Client: The target is 4-oxalocrotonate tautomerase: MPHVIVKMIEGRSEEQKQALTAEVTKAVMTALGSAESSVSVAIQDFPRDAWTDKVYVPDIQGQPELVYKKPGYDPFK

The starting nanobody is: QVQLQESGGGLVQAGGSLRLSCAASGSSISGAIVGWYRQAPGKQREFVAISLTSLIAYAGSVKGRFTISRDNAKNTVYLQMNSLEPEDTAVYYCNVFRDARNYWGQGTQVTVSA

In silico complex, binder last:
């Protein structure tokens, strides 16, 4: 039962979010062989000035063992 | 294997309507994810519409004007295009996602004149 959480900086339209949801669902089905009904997708917006403290530090820097693809940016540089 | 054939394209004046059809053969589209994409000359193929079981998504540029639908009994996907604009001019491609694979048609040309 894959559950995908997309955390992003706010500003994307509902149309963009729905398109993202559809493509992520297909990608999970392709890579994992999951049924469509087993896939759920949540999208969570953050203000730009909250990104480092609410997402980067706790999720990316703080849980490196969970990060299968690292970002190409570093907000502390 | 799924084979797809688009039809219903053509030349239409701005403000007009067209209905595209995509006939599938080889396998049923029942339970499949279906969609439409388009490609204008010199541009990359772009998303137009996709239909999942509980979600239908449209590109922002076509929302409110285009409607994706399907008829599983006829094994056919449709795109109703209303209030057409010259910027909608492109080759339109049907997409069916089934058995963890994407299947594509060869496309149908839509040309919208001012």
């Amino acid at each position: 039962m894959p559950h995908v959480i997309v955390k992003m900086i706010e500003g994307r339209s509902e149309e963009q979010k729905q398109a993202l949801t559809a493509e992520v669902t297909k990608a999970v089905m392709t890579a994992l062989g999951s049924a469509e009904s087993s896939v759920s997708v949540a999208i969570q917006d953050f203000p730009r000035d909250a990104w480092t403290d609410k997402v980067y530090v706790p999720d990316i820097q703080g849980q490196p063992e969970l990060v299968y693809k690292k970002p190409g940016y570093d907000p502390f540089k | 294997q799924v084979q797809l054939q688009e039809s219903g394209g053509g030349l239409v004046q701005a403000g007009g309507s067209l209905r595209l059809s995509c006939a599938a053969s080889g396998s049923s589209i029942s339970g499949a994810i279906v969609g439409w994409y388009r490609q204008a000359p010199g541009k990359q193929r772009e998303f137009v519409a996709i239909s999942l079981t509980s979600l239908i998504a449209y590109a922002g540029s076509v929302k409110g004007r285009f409607t994706i639908s399907r008829d599983n009994a006829k094994n056919t996907v449709y795109l109703q295009m209303n209030s057409l604009e010259p910027e909608d001019t492109a080759v339109y491609y049907c997409n069916v996602f089934r058995d963890a694979r994407n299947y594509w048609g060869q496309g149908t040309q839509v040309t919208v004149s001012a």

How does it sit?

Consultant: Every structure and outcome here is computed, and none is measured. Numbering runs sequentially along each chain, with no antibody scheme.

The binder lies along a target helix. Its CDR2 residues I50, L52, L55 and A57 cover the stretch from target Q18 to K26, while binder T53 hydrogen-bonds to target E36. Binder I33 in CDR1 and F97 in CDR3 rest on target K26 and M29, and binder N95 and N102 hydrogen-bond to that lysine. From the framework, Y37, F47 and K63 meet target E23, A19 and E15 respectively.

Each step makes substitutions in the parent sequence, the best binder so far.

Client: Would F to D at position 97 disrupt binding?

Consultant: Yes, binding is predicted to suffer. The ring lies against target K26, M29 and T30, whereas the aspartate variant finds no reliable pose. This spot probably needs nonpolar cover, even with a lysine nearby.

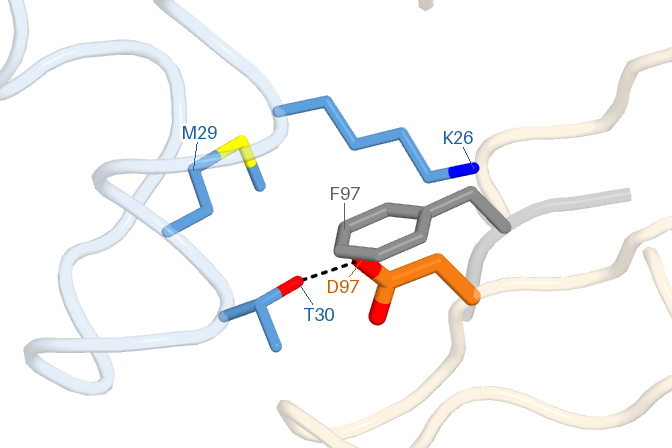
F to D at position 97 beside target K26, M29 and T30, with the old side chain gray, the new one orange and target residues blue. In every panel, a dashed line is a polar contact in that particular model; the text goes by what most predictions agree on, which may be fewer bonds.

Client: Suppose the parent sequence acquires I to V at position 50, L to M at 52, T to N at 53 and N to D at 95. Which way does binding move?

Consultant: Upward, the model predicts, so all four carry forward. Binder D95 turns a hydrogen bond with target K26 into a salt bridge, a plausible gain, though no substitution is isolated. V50 keeps target A22 but leaves K26, M52 keeps the leucine's contacts, and N53 retains only the backbone hydrogen bond to target E36.

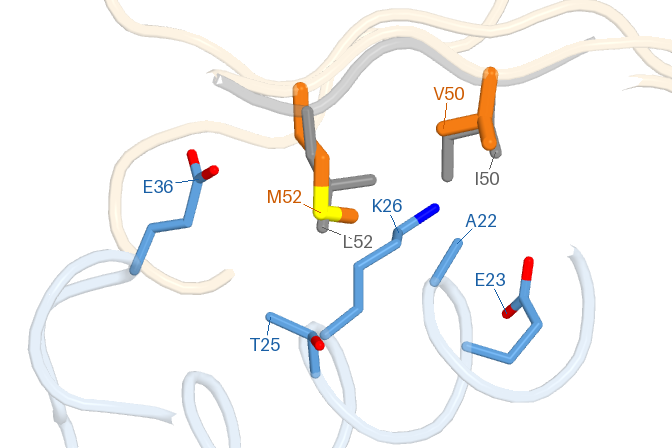
L to M at position 52 and I to V at 50, with target A22, E23, T25, K26 and E36.

Client: With M to Y at position 52, S to R at 54, A to N at 57 and F to K at 97, does the variant retain less affinity?

Consultant: Yes, far less by prediction, and it has no dependable placement. Tyrosine adds bulk at target A22 and T25, arginine and asparagine enlarge small residues near target E36 and Q18, and lysine puts positive charge beside target K26. Any could contribute.

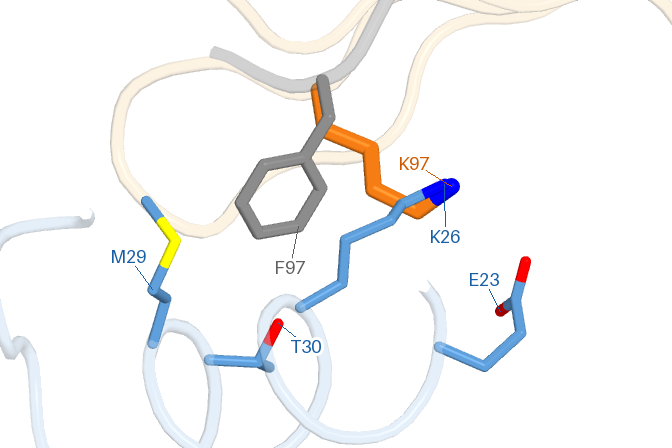
F to K at position 97, laid onto the parent's pose, with target E23, K26, M29 and T30.

Client: Up, down or flat for F to L at position 97?

Consultant: Up, as computed, and L97 stays. The parent's phenylalanine covers target K26 and M29; leucine also reaches T30. Binder Y37 gains packing on target E23 and a hydrogen bond to K26, while binder N102 loses its bond to that lysine. A smaller nonpolar side chain seems to fit better.

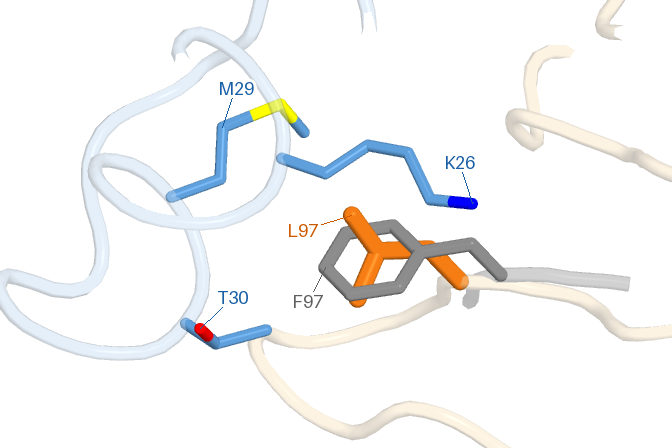
F to L at position 97, with target K26, M29 and T30.

Client: Would M to L at position 52 disrupt binding?

Consultant: Yes, predicted binding weakens, so methionine remains. Both residues touch target A22, T25 and E36, and binder N53 even gains a hydrogen bond to E36. The contacts don't explain the decline.

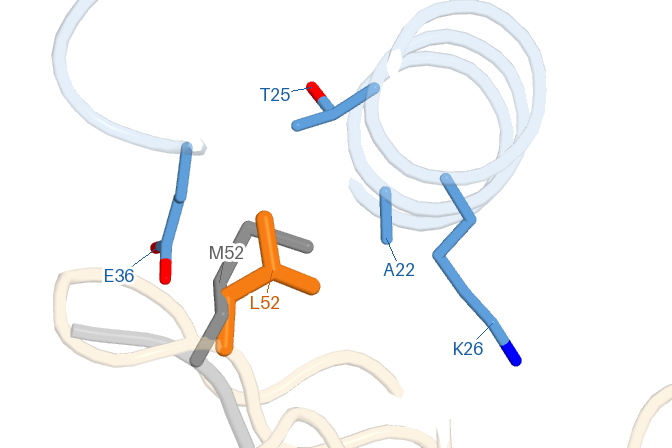
M to L at position 52, with target A22, T25, K26 and E36.

Client: If that position 52 goes from M to Y instead, where does binding head?

Consultant: Sharply downward, most likely, as the model cannot place the binder with confidence. The space methionine occupies against target A22, T25 and E36 may be too tight for a rigid ring. This substitution alone could account for the earlier decline in the group containing it.

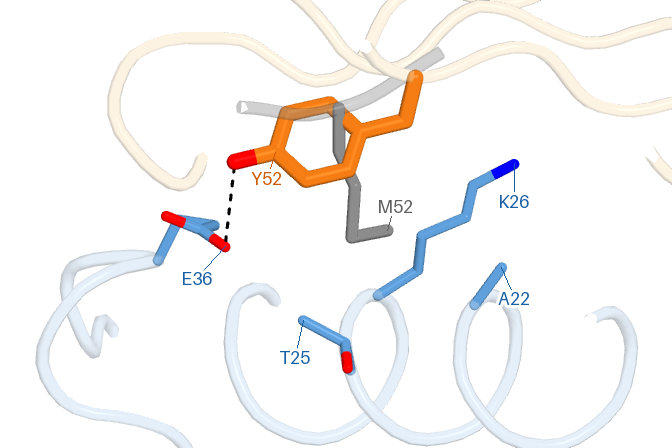
M to Y at position 52, with target A22, T25, K26 and E36.

Client: Does L to M at position 55 leave less affinity?

Consultant: No, predicted affinity rises, and M55 joins the parent sequence. Leucine touches target Q18, T21 and A22, while methionine touches only Q18 and A22. Its flexible chain may settle more comfortably, but the contacts show no clear reason.

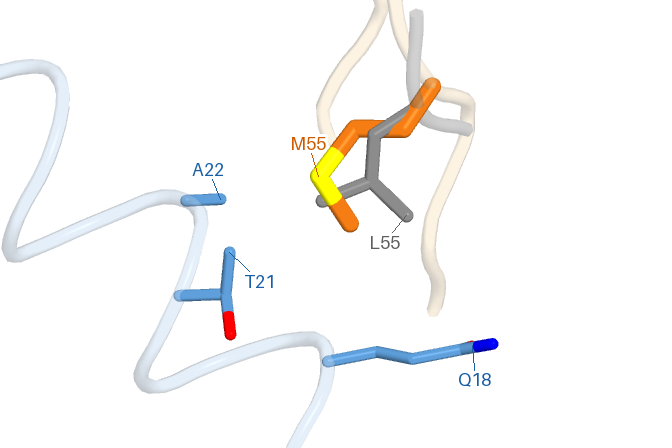
L to M at position 55, with target Q18, T21 and A22.

Client: Up, down or flat for D to K at position 95?

Consultant: Far down, in the prediction, with no convincing pose. Aspartate forms a salt bridge with target K26, so reversing the charge presumably trades attraction for repulsion.

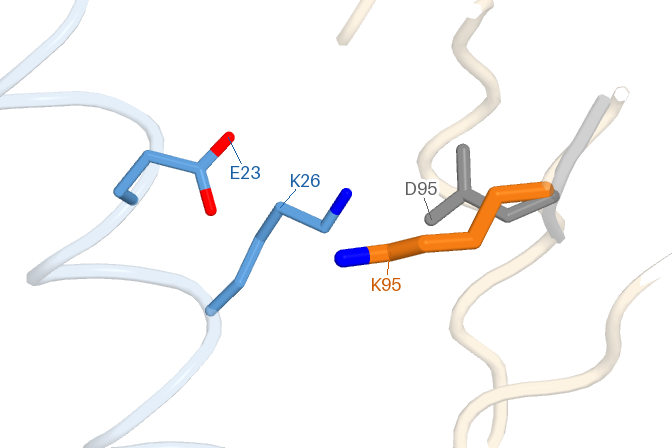
D to K at position 95, laid onto the parent's pose, with target E23 and K26.

Client: Would A to P at position 57, A to N at 100 and N to D at 102 disrupt binding?

Consultant: No, they enhance modelled binding, and all three are kept. Alanine 100 only grazes the target, but asparagine hydrogen-bonds to the backbone of target M29 and S34 and lies against G33, where the helix gives way to a loop. Binder P57 keeps target Q18, and D102 merely brushes target K26 and T30.

Elsewhere, binder F47 picks up target E23 and binder N53 adds a hydrogen bond to E36, while V50 and M55 leave target A22. N100 is the most visible change, but the credit belongs to the group.

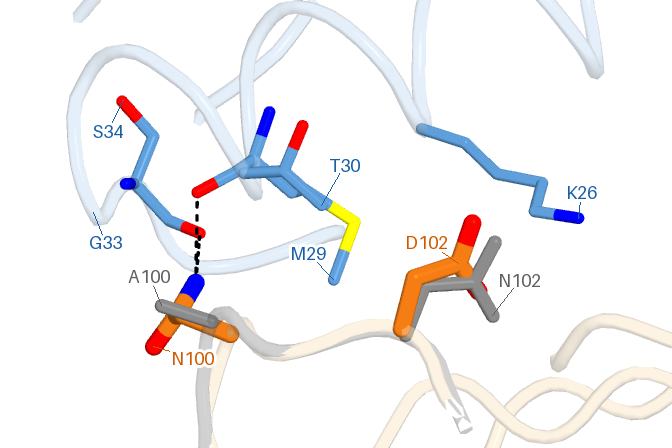
A to N at position 100 and N to D at 102, with target K26, M29, T30, G33 and S34.

Client: If this parent sequence acquires M to L at position 52, which way does binding move?

Consultant: Downward, the model suggests. Leucine keeps target A22 and E36 but loses T25. Binder S54 loses the hydrogen bonds it now makes to E36, and M55 leaves target T21, although F47 and V50 gain A22. Methionine's longer, unbranched chain may seat CDR2 better.

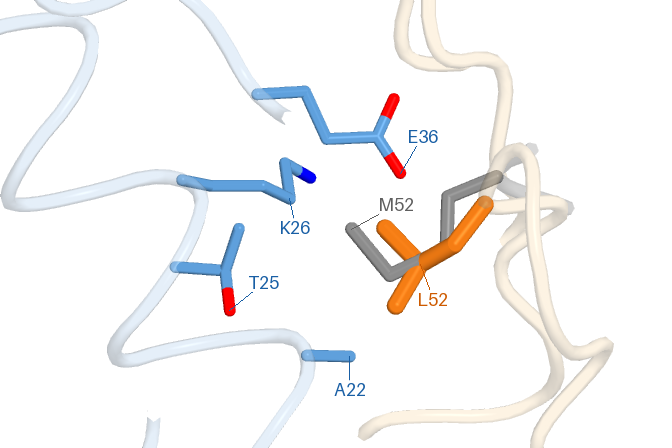
M to L at position 52, with target A22, T25, K26 and E36.

Client: Does the variant with M to S at position 55 retain less affinity?

Consultant: Yes, much less is expected. In this parent, methionine rests on target Q18 and T21, while serine makes no lasting contact. Binder V50 regains target A22, but S54 loses its bonds to E36. Serine is probably too short and polar to support this part of the loop.

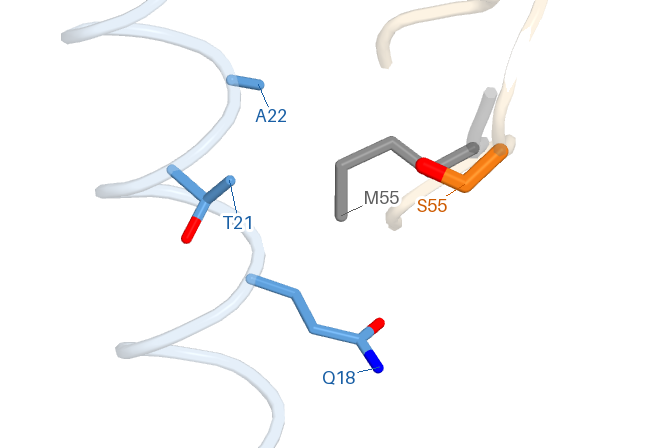
M to S at position 55, with target Q18, T21 and A22.

Client: Up, down or flat for I to P at position 33, N to R at 53, P to S at 57 and L to F at 97?

Consultant: Steeply down by prediction, with the binding position uncertain. In the parent, binder I33 spans target K26, M29 and E36, N53 bonds to E36, P57 meets Q18, and L97 covers K26 and T30. Proline might distort CDR1 and arginine might crowd E36, but the causes cannot be separated.

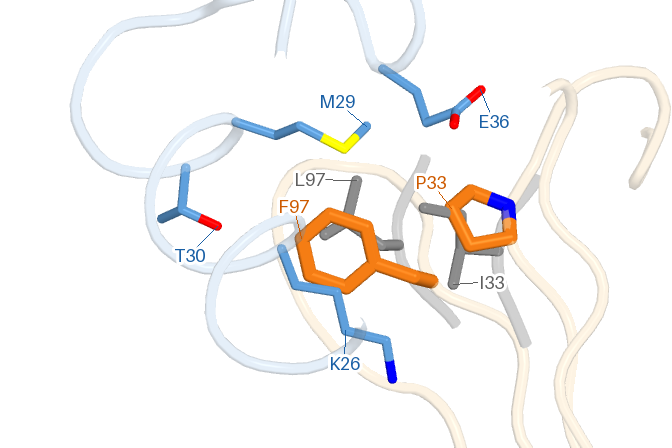
L to F at position 97 and I to P at 33, with target K26, M29, T30 and E36.

Client: Would I to Q at position 33, Y to W at 58 and N to F at 100 disrupt binding?

Consultant: Yes, severely in the model, which yields no trustworthy arrangement. Glutamine makes the packing against target K26 and M29 more polar, and phenylalanine cannot reproduce asparagine's hydrogen bonds to the target backbone. Binder Y58 hardly reaches target E15, so tryptophan's part is unclear.

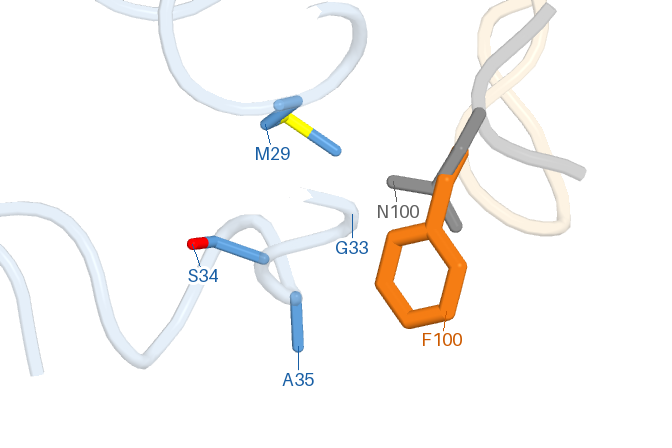
N to F at position 100, with target M29, G33, S34 and A35.

Client: Suppose we take M to L at position 52, N to E at 53, D to N at 95 and N to A at 100. Where does binding go?

Consultant: Far downward, the prediction says. Binder L52 loses target T25, and E53 keeps a backbone bond but brings negative charge close to target E36. N95 reduces the K26 salt bridge to a hydrogen bond, and A100 gives up the bonds to target M29 and S34. Binder S54 also releases E36. These losses may add up.

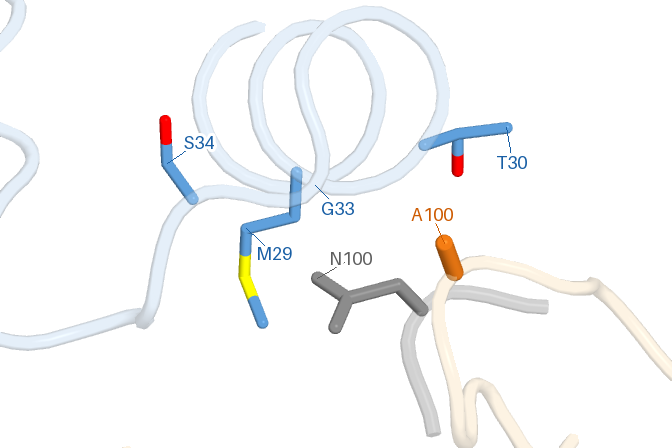
N to A at position 100, with target M29, T30, G33 and S34.

Client: Does N to D at position 100 alone leave less affinity?

Consultant: Yes, far less as computed. The bonds to target M29 and S34 disappear, leaving only glancing contact with M29, T30 and G33. Aspartate is nearly the same shape but lacks the amide's hydrogen-bond donor, which backbone carbonyls would need.

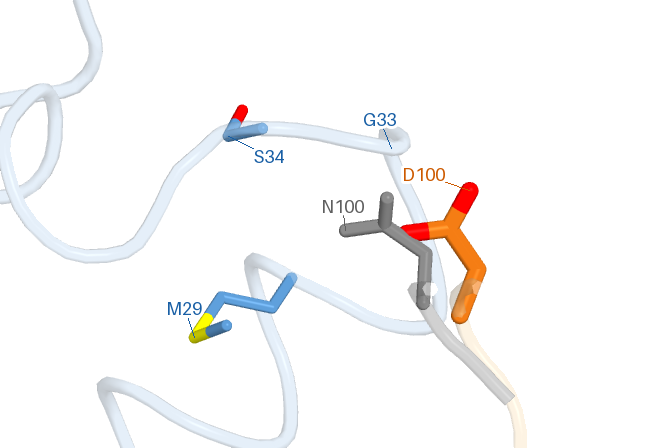
N to D at position 100, with target M29, G33 and S34.

Client: Up, down or flat for N to W at position 53, D to R at 95 and D to E at 102?

Consultant: Well down in the model, with no credible docked position. Tryptophan replaces a compact partner for target E36, and arginine faces target K26 with like charge, as lysine did. Binder position 102 has little contact, so it is a less likely cause, though none is isolated.

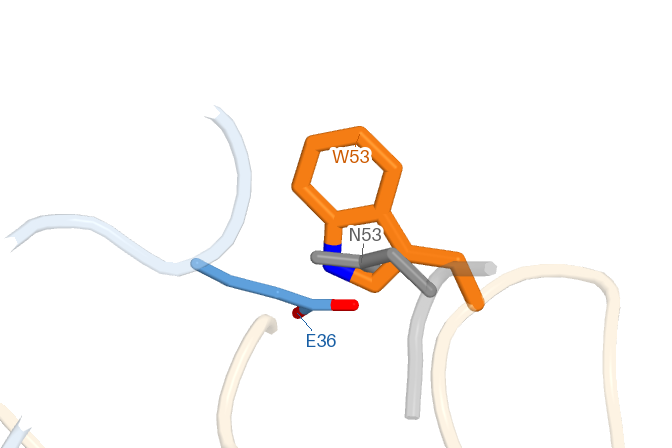
N to W at position 53, laid onto the parent's pose, with target E36.

Client: Would M to L at position 55, P to A at 57 and N to A at 100 disrupt binding?

Consultant: Yes, predicted binding falls a long way. Leucine keeps target Q18 and T21 and adds A22, and alanine 57 still meets Q18. Alanine 100, however, loses the bonds to target M29 and S34, and binder F47 leaves target E23. The lost bonds are a reasonable suspect, though leucine also trailed methionine at 55 before.

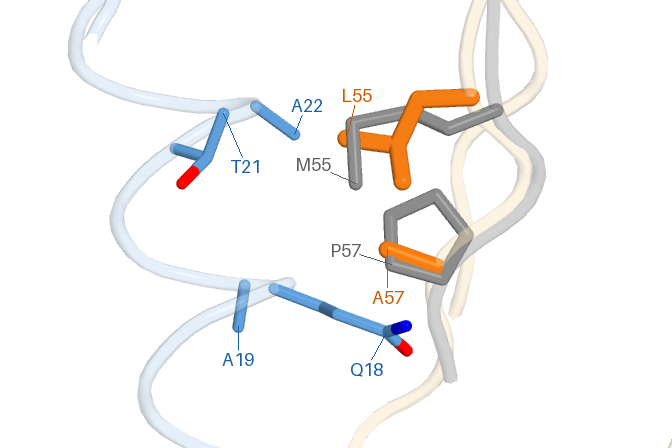
M to L at position 55 and P to A at 57, with target Q18, A19, T21 and A22.

Client: With S to N at position 54, D to Y at 95 and N to Q at 100, which way does binding move?

Consultant: Strongly downward, as modelled, and no well-defined pose emerges. Binder S54 bonds to target E36 in the parent, and asparagine may fit differently. Tyrosine removes the charge pairing with target K26, and glutamine may carry the amide too far for the M29 and S34 backbone. Their shares are unknown.

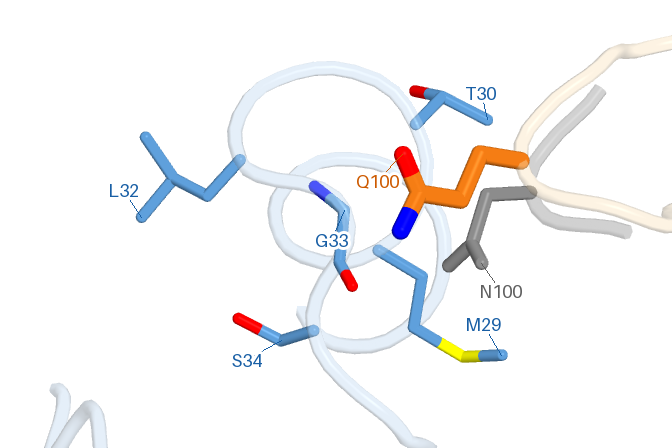
N to Q at position 100, laid onto the parent's pose, with target M29, T30, L32, G33 and S34.

Client: Which design comes out best?

Consultant: The parent sequence formed when P57, N100 and D102 join V50, M52, N53, M55, D95 and L97: QVQLQESGGGLVQAGGSLRLSCAASGSSISGAIVGWYRQAPGKQREFVAVSMNSMIPYAGSVKGRFTISRDNAKNTVYLQMNSLEPEDTAVYYCDVLRDNRDYWGQGTQVTVSA

Its predicted binding is far better than the start's, with moderate confidence in the interface.

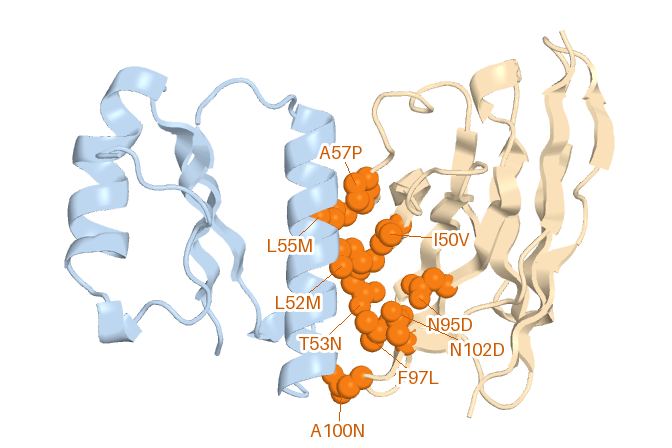
The final complex, target pale blue and binder pale orange, with side chains that differ from the start as orange spheres.

Client: What does this target want from a binder?

Consultant: The predictions favor flexible nonpolar packing along the helix, with polar anchors around it. That means methionine at binder 52 against target A22 and T25, methionine at 55 against Q18 and T21, and leucine at 97 against K26 and T30. The anchors are aspartate at 95 for target K26, asparagine at 100 for the M29 and S34 backbone, and compact polar residues at 53 and 54 for E36.

Binder I33, Y37, F47, P57 and K63 complete the interface, though none is tested alone, and neither are 53 and 54. The predictions argue against tyrosine or leucine at 52, serine at 55, positive charge at 95, and aspartate at 97 or 100.